# Fitting an antibody Fv to a Streptomyces porphobilinogen deaminase domain

The surface covered by this binder lay along a helix, a neighbouring strand and the loops around them. It offered a hydrophobic patch, with a lysine on one side and acidic side chains further along the helix. The target was a porphobilinogen deaminase C-terminal domain-containing protein from Streptomyces, possibly just one domain of it. All structures and binding effects described here were computed, not measured.

Target sequence: MGDTAVDAHVRAERALLAELHGGCSVPVGAYAQTRPDGSLSLFAQVTSLDGAWRIEGTLSGPMGEPEKLGAALAAELIDQGARSILDAIRGESAVSR

Starting Fv: VH: QVQLQQPGAEVVKPGASVRLSCKASGYDFAFSLMNWVKQRPGQGLEWIGNIAPGFYLLNHNEKFKSKATLTADTSSSTAYMQLSSLTSDDSAVYYCARADVLSRDRSYWGQGTTLTVSS VL: DVQMTQSPASLSVSVGETVTITCRASENIFNQLAWYQQKQGKSPQLLVYAASNLAAGVPSRFSGSGSGTQYSLKINSLQSEDFGSYYCQHNSIYSLTFGSGTKLEIK

Folding the sequences together gives this model.
Amino acid sequence: MGDTAVDAHVRAERALLAELHGGCSVPVGAYAQTRPDGSLSLFAQVTSLDGAWRIEGTLSGPMGEPEKLGAALAAELIDQGARSILDAIRGESAVSR
Amino acid sequence: QVQLQQPGAEVVKPGASVRLSCKASGYDFAFSLMNWVKQRPGQGLEWIGNIAPGFYLLNHNEKFKSKATLTADTSSSTAYMQLSSLTSDDSAVYYCARADVLSRDRSYWGQGTTLTVSS
Amino acid sequence: DVQMTQSPASLSVSVGETVTITCRASENIFNQLAWYQQKQGKSPQLLVYAASNLAAGVPSRFSGSGSGTQYSLKINSLQSEDFGSYYCQHNSIYSLTFGSGTKLEIK
Repeated sequence: MGDTAVDAHVRAERALLAELHGGCSVPVGAYAQTRPDGSLSLFAQVTSLDGAWRIEGTLSGPMGEPEKLGAALAAELIDQGARSILDAIRGESAVSR
Repeated sequence: QVQLQQPGAEVVKPGASVRLSCKASGYDFAFSLMNWVKQRPGQGLEWIGNIAPGFYLLNHNEKFKSKATLTADTSSSTAYMQLSSLTSDDSAVYYCARADVLSRDRSYWGQGTTLTVSS
Repeated sequence: DVQMTQSPASLSVSVGETVTITCRASENIFNQLAWYQQKQGKSPQLLVYAASNLAAGVPSRFSGSGSGTQYSLKINSLQSEDFGSYYCQHNSIYSLTFGSGTKLEIK
């Protein structure tokens, strides 16, 4: 069998964060929920440190494949420019050391 | 090994409909994007739309929204594109192309189906 | 949607020459740009992904560069097998856009 709905939510959110390679201090939000038809919905956003640039998206998929959903939404956020935001955060952190 | 198999040629009459197929193997069909691309003789590549049935995704280039209907059968790993109300402008090579949602470093294309709309 | 403006439309060049093909996006595409090669009668093949990364098996005489809205494909020391058409491409899970193409002909 698979996972409970709560377990699937957590796995989807974690897979998204892992695919973005976000680490602890990056401004990535992720929120999964179960839709009325029993499918899994995942919302996520990536925001620049100054808040001036925000990228967001939503994707749905089957309850039994939460990691695929998370990874796919992360890839879409990258297509929207999330990598540029995250790289800027990492470059800023490296400079301030 | 990723493979996308398309029929080599189809000949149809104006006003008819045709359903083109793309049989996939070697990857997780439901959770990958399948794109359809048109190329008229001597012309460039033109995106028609995509489908990823596992993600409930179905998108069209607006130019083709009333011309093309995209479906997929996950049990047979086959994507379909139906083209309606055919005219000579629909004579072209039609490719299916798989994009990995997670990976941008690979791209897999079928060999294309040559559609001829002949009166 | 993102539009891609590709130039030139065609080039007639000799083996050994260096060629540059350009692609302009209508908005920032954050290096999410690919270059494809299509030889006559064949399906397109990936050369470059994420603006500057060579796909596996692609000769080092090919290189991609650019950022923001401006991107280029460069072919150093052109070989006879490089004849064909070249396309830039931007994609997301919602859409895909090709440049109009560049036909590279060997003199």

Numbering is sequential along each chain shown. Binder residues carry HC (heavy chain) or LC (light chain), and residues without a prefix belong to the target.

At the start, HC F55 sat on the hydrophobic patch, with HC L57, HC V101 and HC L102 packed nearby. HC D28 formed a salt bridge with K68, and HC R104 formed another with D79. The LC loops mainly covered the end of the helix, from E76 to G81.

## Trial 1: HC F to D at position 55

Engineered into the starting design, the swap of F to D at HC position 55 greatly loosened predicted binding. This CDR-H2 phenylalanine had rested against L59, K68, L69 and A72, whereas the variant could not be placed reliably on the target. Aspartate probably failed to fill the patch and brought a charge that was costly to bury. The starting design was kept.

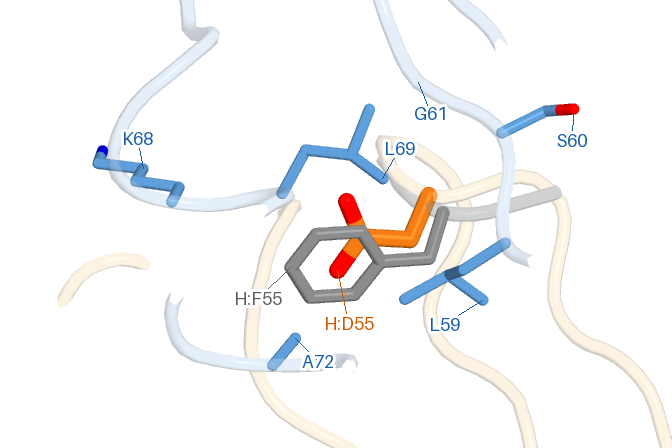
The swap of F (gray) to D (orange) at HC position 55 is overlaid on the earlier pose, with target residues including L59, K68, L69 and A72 in blue. Dashes in these pictures mark polar contacts in a single prediction; the text follows the consensus of the predictions, so the two can differ.

## Trial 2: HC F to Y at position 31, Y to F at 56 and R to I at 104

When the HC acquired F to Y at position 31, Y to F at position 56 and R to I at position 104, the complex was predicted to be far less stable. HC F31 in CDR-H1 had touched P62, E65 and K68, while HC Y56 in CDR-H2 had touched S39, S60 and G61. No dependable binding geometry emerged for the variant. Isoleucine could not have kept the salt bridge from HC R104 to D79, but the three effects were not separated, and all three swaps were dropped.

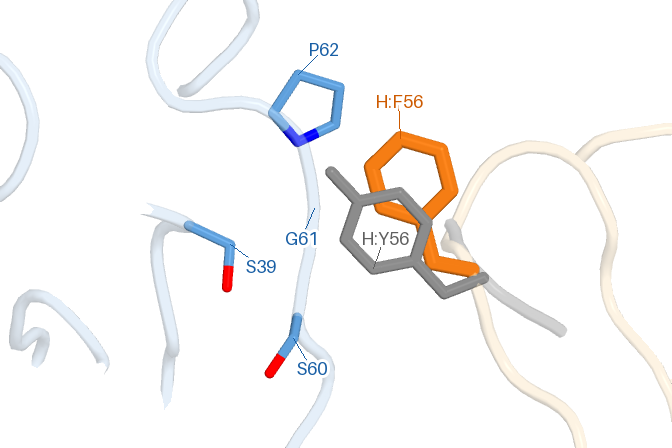
The swap of Y to F at HC position 56 is shown with target S39, S60, G61 and P62.

## Trial 3: LC Q to N at position 32

The swap of Q to N at LC position 32 was predicted to leave the binder better able to bind the target. Both amides lay against D79 from CDR-L1, so the contacts did not explain the gain. Asparagine, one methylene shorter, may simply have fitted more easily. This variant became the best design so far.

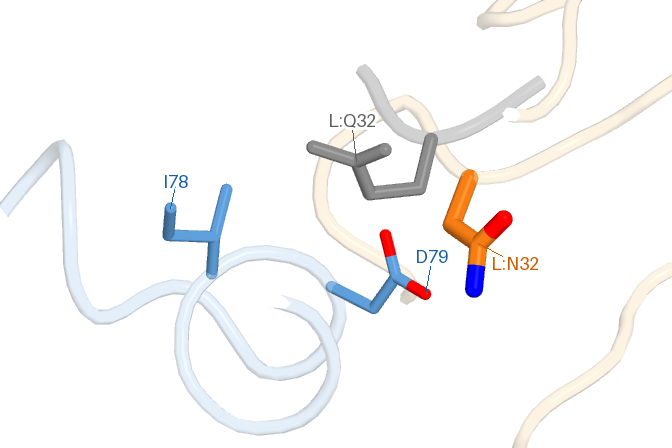
The swap of Q to N at LC position 32 is shown beside target I78 and D79.

## Trial 4: HC Y to E at position 56

The swap of Y to E at HC position 56 severely impaired computed binding. The tyrosine had lain over S39, S60 and G61, and with glutamate the binder's placement became uncertain. These small residues presumably suited a flat ring better than a carboxylate that prefers water. The swap was discarded.

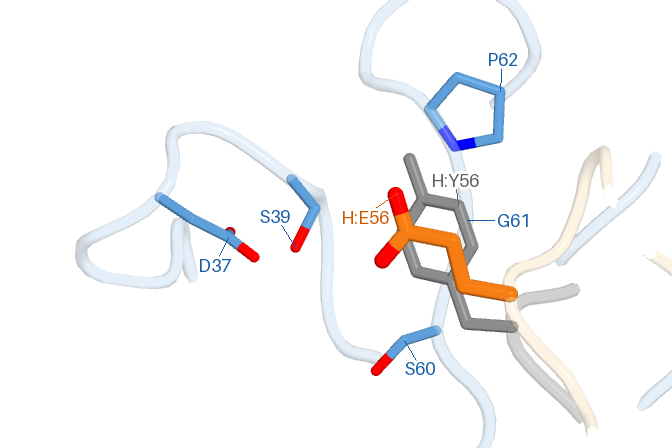
The swap of Y to E at HC position 56 is overlaid on the earlier pose near target D37, S39, S60 and G61.

## Trial 5: HC L to V at position 102

The swap of L to V at HC position 102 appeared to have little effect on predicted binding. Either side chain reached A71 from CDR-H3, suggesting that a smaller aliphatic group was enough for this contact. The best design so far retained leucine.

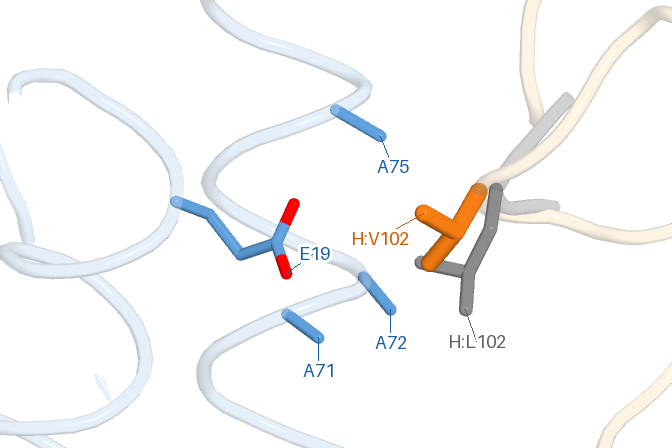
The swap of L to V at HC position 102 is shown with target E19, A71, A72 and A75.

## Trial 6: HC F to S at position 55 and L to W at 57, LC F to G at 30

Together, F to S at HC position 55, L to W at HC position 57 and F to G at LC position 30 made the binder far inferior to the best design so far in predicted binding. HC F55 had covered the hydrophobic patch, HC L57 had touched L59, and LC F30 had met W53, Q80 and G81. The variant gave no trustworthy complex. Losing two rings probably removed much of the packing, though no single swap could be blamed. None was kept.

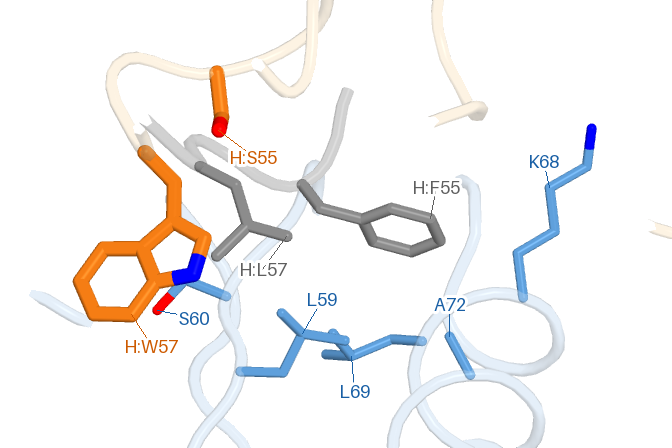
The HC swaps of F to S at position 55 and L to W at position 57 are overlaid on the earlier pose near target L59, K68, L69 and A72.

## Trial 7: HC R to N at position 104

Built into the best design so far, R to N at HC position 104 sharply weakened predicted binding. The CDR-H3 arginine had paired with D79, and without it no reliable pose was found. Short, neutral asparagine could not form a salt bridge, which suggested that this pair was an anchor. Arginine stayed.

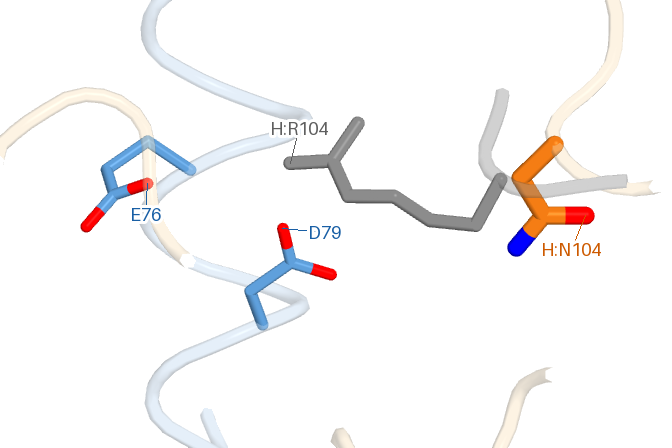
The swap of R to N at HC position 104 is overlaid on the earlier pose beside target E76 and D79.

## Trial 8: LC F to N at position 30

With F to N at LC position 30, the complex was expected to be about as stable as before. Asparagine lost the ring's contact with W53, stayed against Q80 and G81, and added a hydrogen bond to the Q80 backbone. Elsewhere, HC R104 gained packing against D79, while LC Y94 lost its packing against E76. The gains and losses apparently balanced, and the swap was not adopted.

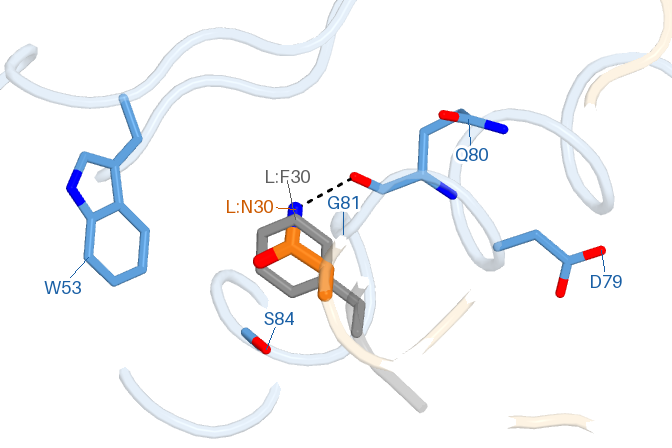
The swap of F to N at LC position 30 is shown with target W53, Q80 and G81.

## Trial 9: LC N to D at position 32, S to G at 92 and I to T at 93

The LC variant with N to D at position 32, S to G at position 92 and I to T at position 93 was predicted to be far less able to bind. LC N32 had touched D79. In CDR-L3, LC S92 had only grazed E76, while LC I93 had met it through packing and a backbone hydrogen bond. The new contacts could not be modelled with confidence. Repulsion between LC D32 and D79 was plausible, as was a looser CDR-L3, but neither was tested alone. The set was dropped.

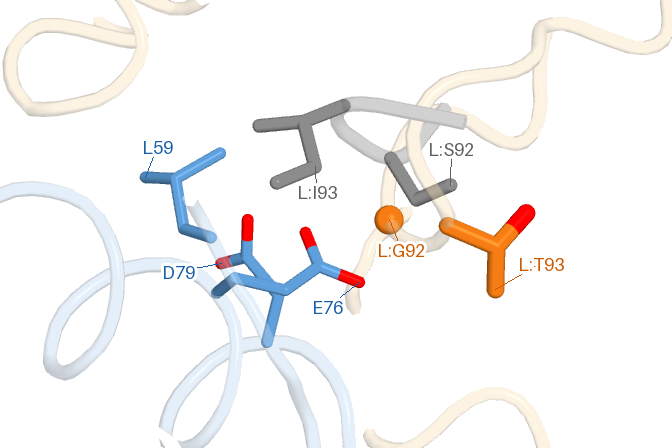
The LC swaps of I to T at position 93 and S to G at position 92 are overlaid on the earlier pose near target L59, E76 and D79.

## Trial 10: LC Y to R at position 94

The swap of Y to R at LC position 94 improved computed binding. In CDR-L3, arginine kept the tyrosine's hydrogen bond to the T58 backbone and its packing against E76, and added a salt bridge to E76. Matching this acidic site with a positive charge was the likely benefit.

The neighbours also adjusted. LC N32 traded packing against D79 for a hydrogen bond to its backbone, and LC S92 settled against D79. LC I93 gained contact with A75 but lost its backbone hydrogen bond to E76. The variant became the best design so far.

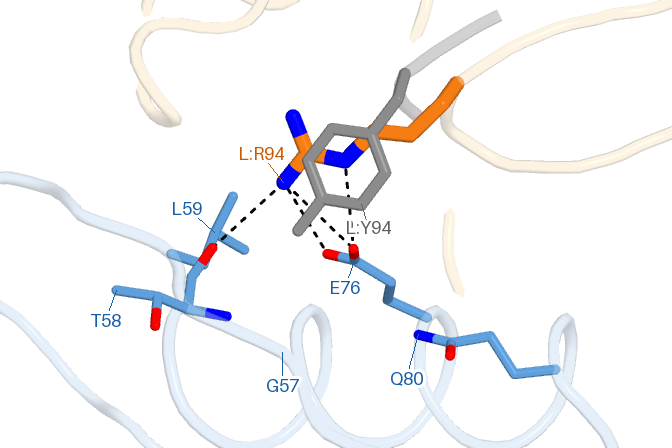
The swap of Y to R at LC position 94 is shown with target T58, L59 and E76.

## Trial 11: HC G to A at position 54, V to I at 101 and L to V at 102

The HC swaps of G to A at position 54, V to I at position 101 and L to V at position 102 together appeared to improve predicted binding. Their partners did not change. HC A54 in CDR-H2 still only brushed S60, G61 and P62, while in CDR-H3, HC I101 met A72 and HC V102 met E19 and A71, as the leucine by then did.

Alanine may have stiffened its loop, or isoleucine may have filled space better, but the contacts did not settle the matter. The swap at HC position 102 had been neutral alone in trial 5. All three were carried forward.

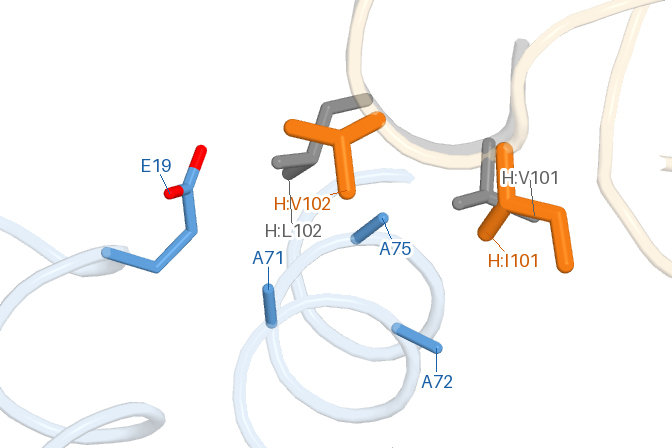
The HC swaps of L to V at position 102 and V to I at position 101 are shown with target E19, A71, A72 and A75.

## Trial 12: LC R to K at position 94

In predicted binding, R to K at LC position 94 left the binder on par with the best design so far. Arginine, whose contact was by now the salt bridge to E76, gave way to a lysine that only packed against that residue. A positive charge nearby may therefore have mattered more than an exact pairing. Arginine was retained.

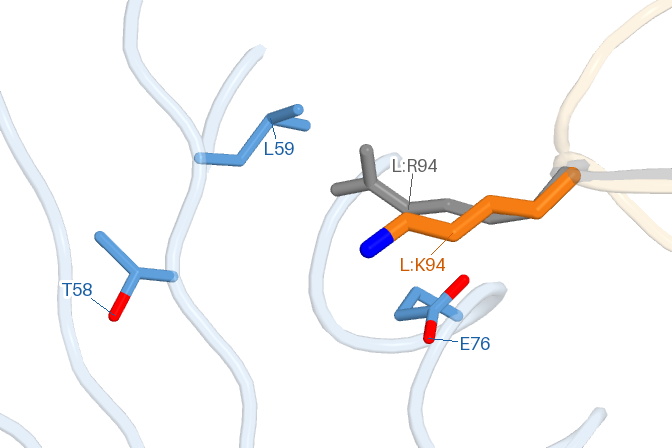
The swap of R to K at LC position 94 is shown beside target T58, L59 and E76.

## Trial 13: HC Y to R at position 56 and I to V at 101, LC S to I at 92

Introduced together, Y to R at HC position 56, I to V at HC position 101 and S to I at LC position 92 greatly loosened modelled binding. The replaced residues had touched S60, A72 and D79 respectively, and the variant had no convincing placement. Earlier designs had tolerated HC V101, so suspicion fell more on the lost ring or on a bulky hydrophobic group beside D79. None of the swaps was kept.

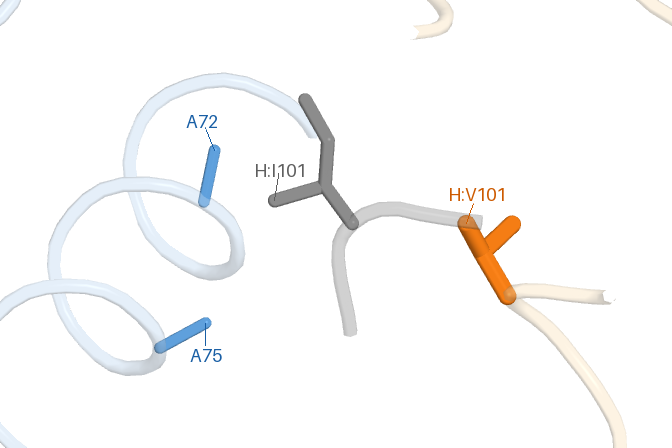
The swap of I to V at HC position 101 is overlaid on the earlier pose near target A72 and A75.

## Trial 14: LC I to W at position 93

Once the binder acquired I to W at LC position 93, the complex was predicted to be less stable. Isoleucine had packed against A75 and E76, with a backbone hydrogen bond to D79. Tryptophan kept that bond and the E76 contact, but left A75 and reached L59 and A72, while LC R94 gained packing against E76. The wider reach may not have made up for a poorer fit at A75. Isoleucine stayed.

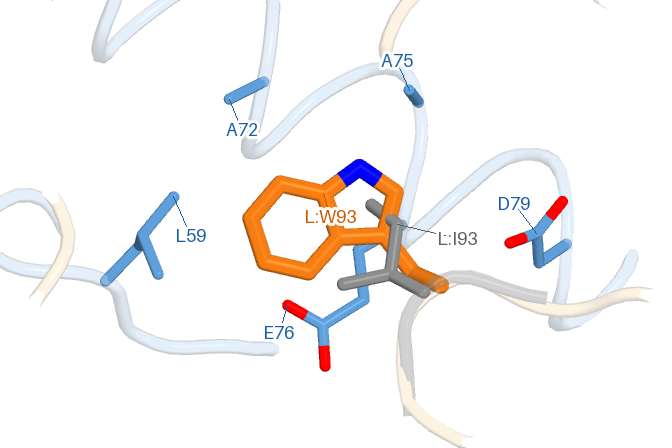
The swap of I to W at LC position 93 is shown with target L59, A72, A75, E76 and D79.

## Trial 15: HC D to E at position 28

The swap of D to E at HC position 28 was expected to leave the binder about as able to bind as before. Both acids formed a salt bridge from CDR-H1 to K68, and LC R94 gained packing against E76. The flexible lysine presumably accommodated either length. Aspartate was retained.

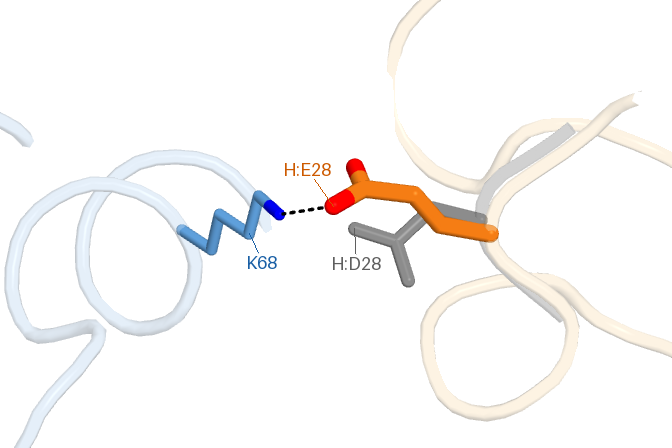
The swap of D to E at HC position 28 is shown beside target K68.

## Trial 16: HC L to R at position 57

The swap of L to R at HC position 57 impaired computed binding. Arginine kept this CDR-H2 position's contact with L59, and added a hydrogen bond to the T58 backbone and a salt bridge to E76, so the contacts alone did not explain the loss. Stripping water from the charge, or sharing E76 with LC R94, may have cost more than the bonds returned. Leucine stayed.

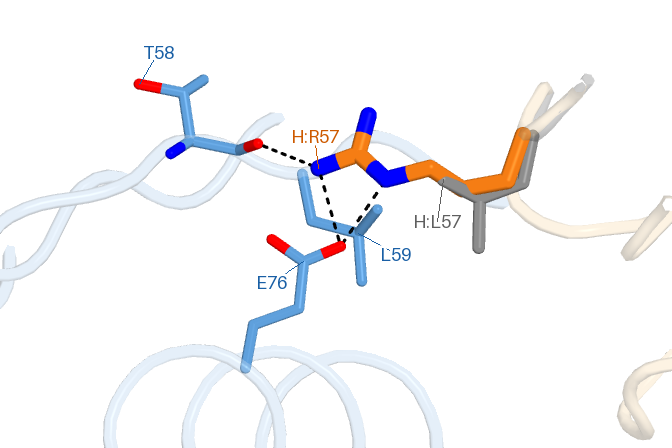
The swap of L to R at HC position 57 is shown with target T58, L59 and E76.

## Trial 17: LC F to Y at position 30

The swap of F to Y at LC position 30 appeared to leave predicted binding essentially unchanged. Both rings lay against W53, Q80 and G81, and the added hydroxyl brought no evident advantage. Phenylalanine was kept.

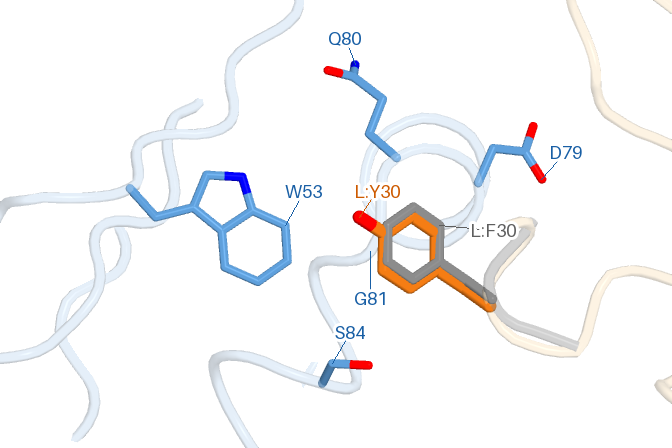
The swap of F to Y at LC position 30 is shown near target W53, Q80 and G81.

## Trial 18: LC I to H at position 93

In predicted binding, I to H at LC position 93 made the binder inferior to the best design so far. Histidine still touched A75 and E76, but the backbone hydrogen bond to D79 was lost. Because tryptophan had kept that bond and also fared worse, a preference for an aliphatic side chain over a ring seemed the better explanation. The swap was discarded.

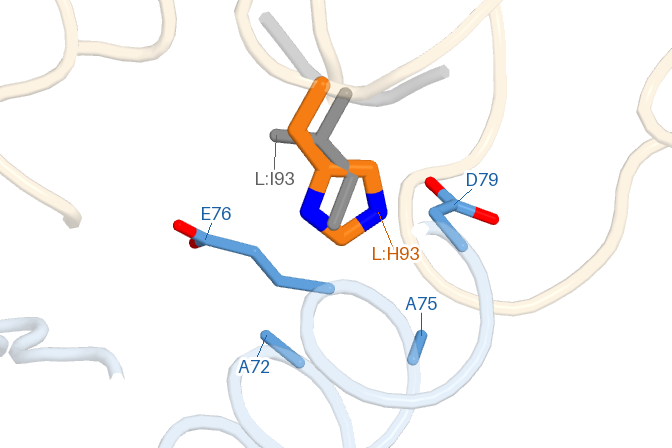
The swap of I to H at LC position 93 is shown with target A72, A75, E76 and D79.

## The resulting design and what the target favored

The overall best design came from trial 11. Its LC carried Q to N at position 32 and Y to R at position 94. Its HC carried G to A at position 54, V to I at position 101 and L to V at position 102. It was predicted to bind far better than the start, with a confidently modelled interface.

Final Fv: VH: QVQLQQPGAEVVKPGASVRLSCKASGYDFAFSLMNWVKQRPGQGLEWIGNIAPAFYLLNHNEKFKSKATLTADTSSSTAYMQLSSLTSDDSAVYYCARADIVSRDRSYWGQGTTLTVSS VL: DVQMTQSPASLSVSVGETVTITCRASENIFNNLAWYQQKQGKSPQLLVYAASNLAAGVPSRFSGSGSGTQYSLKINSLQSEDFGSYYCQHNSIRSLTFGSGTKLEIK

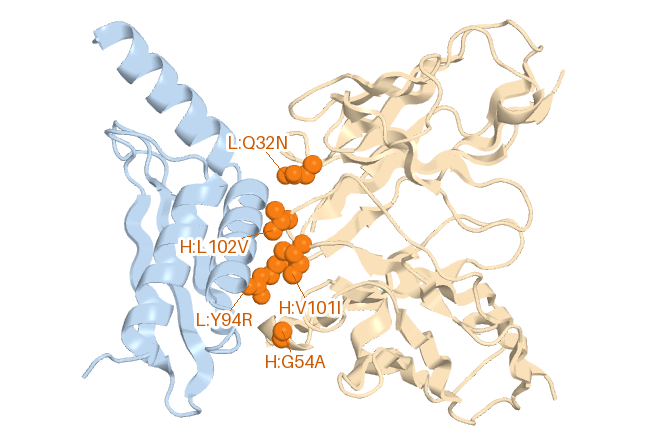
The final complex is shown with the target in pale blue, the binder in pale orange and the side chains that differ from the start as orange spheres.

The predictions favored a hydrophobic centre flanked by complementary charges. The centre used aromatic rings at HC positions 55 and 56, leucine at HC position 57, and branched aliphatic side chains at HC positions 101 and 102 and LC position 93 against the alanines of the helix. Around it, they favored HC R104 facing D79, arginine or lysine at LC position 94 near E76, and asparagine over glutamine at LC position 32. Either acid served at HC position 28 opposite K68, and LC position 30 accepted phenylalanine, tyrosine or asparagine.

The predictions argued against acids at HC positions 55 and 56, loss of the arginine at HC position 104, rings at LC position 93, and arginine at HC position 57, even where a swap added contacts.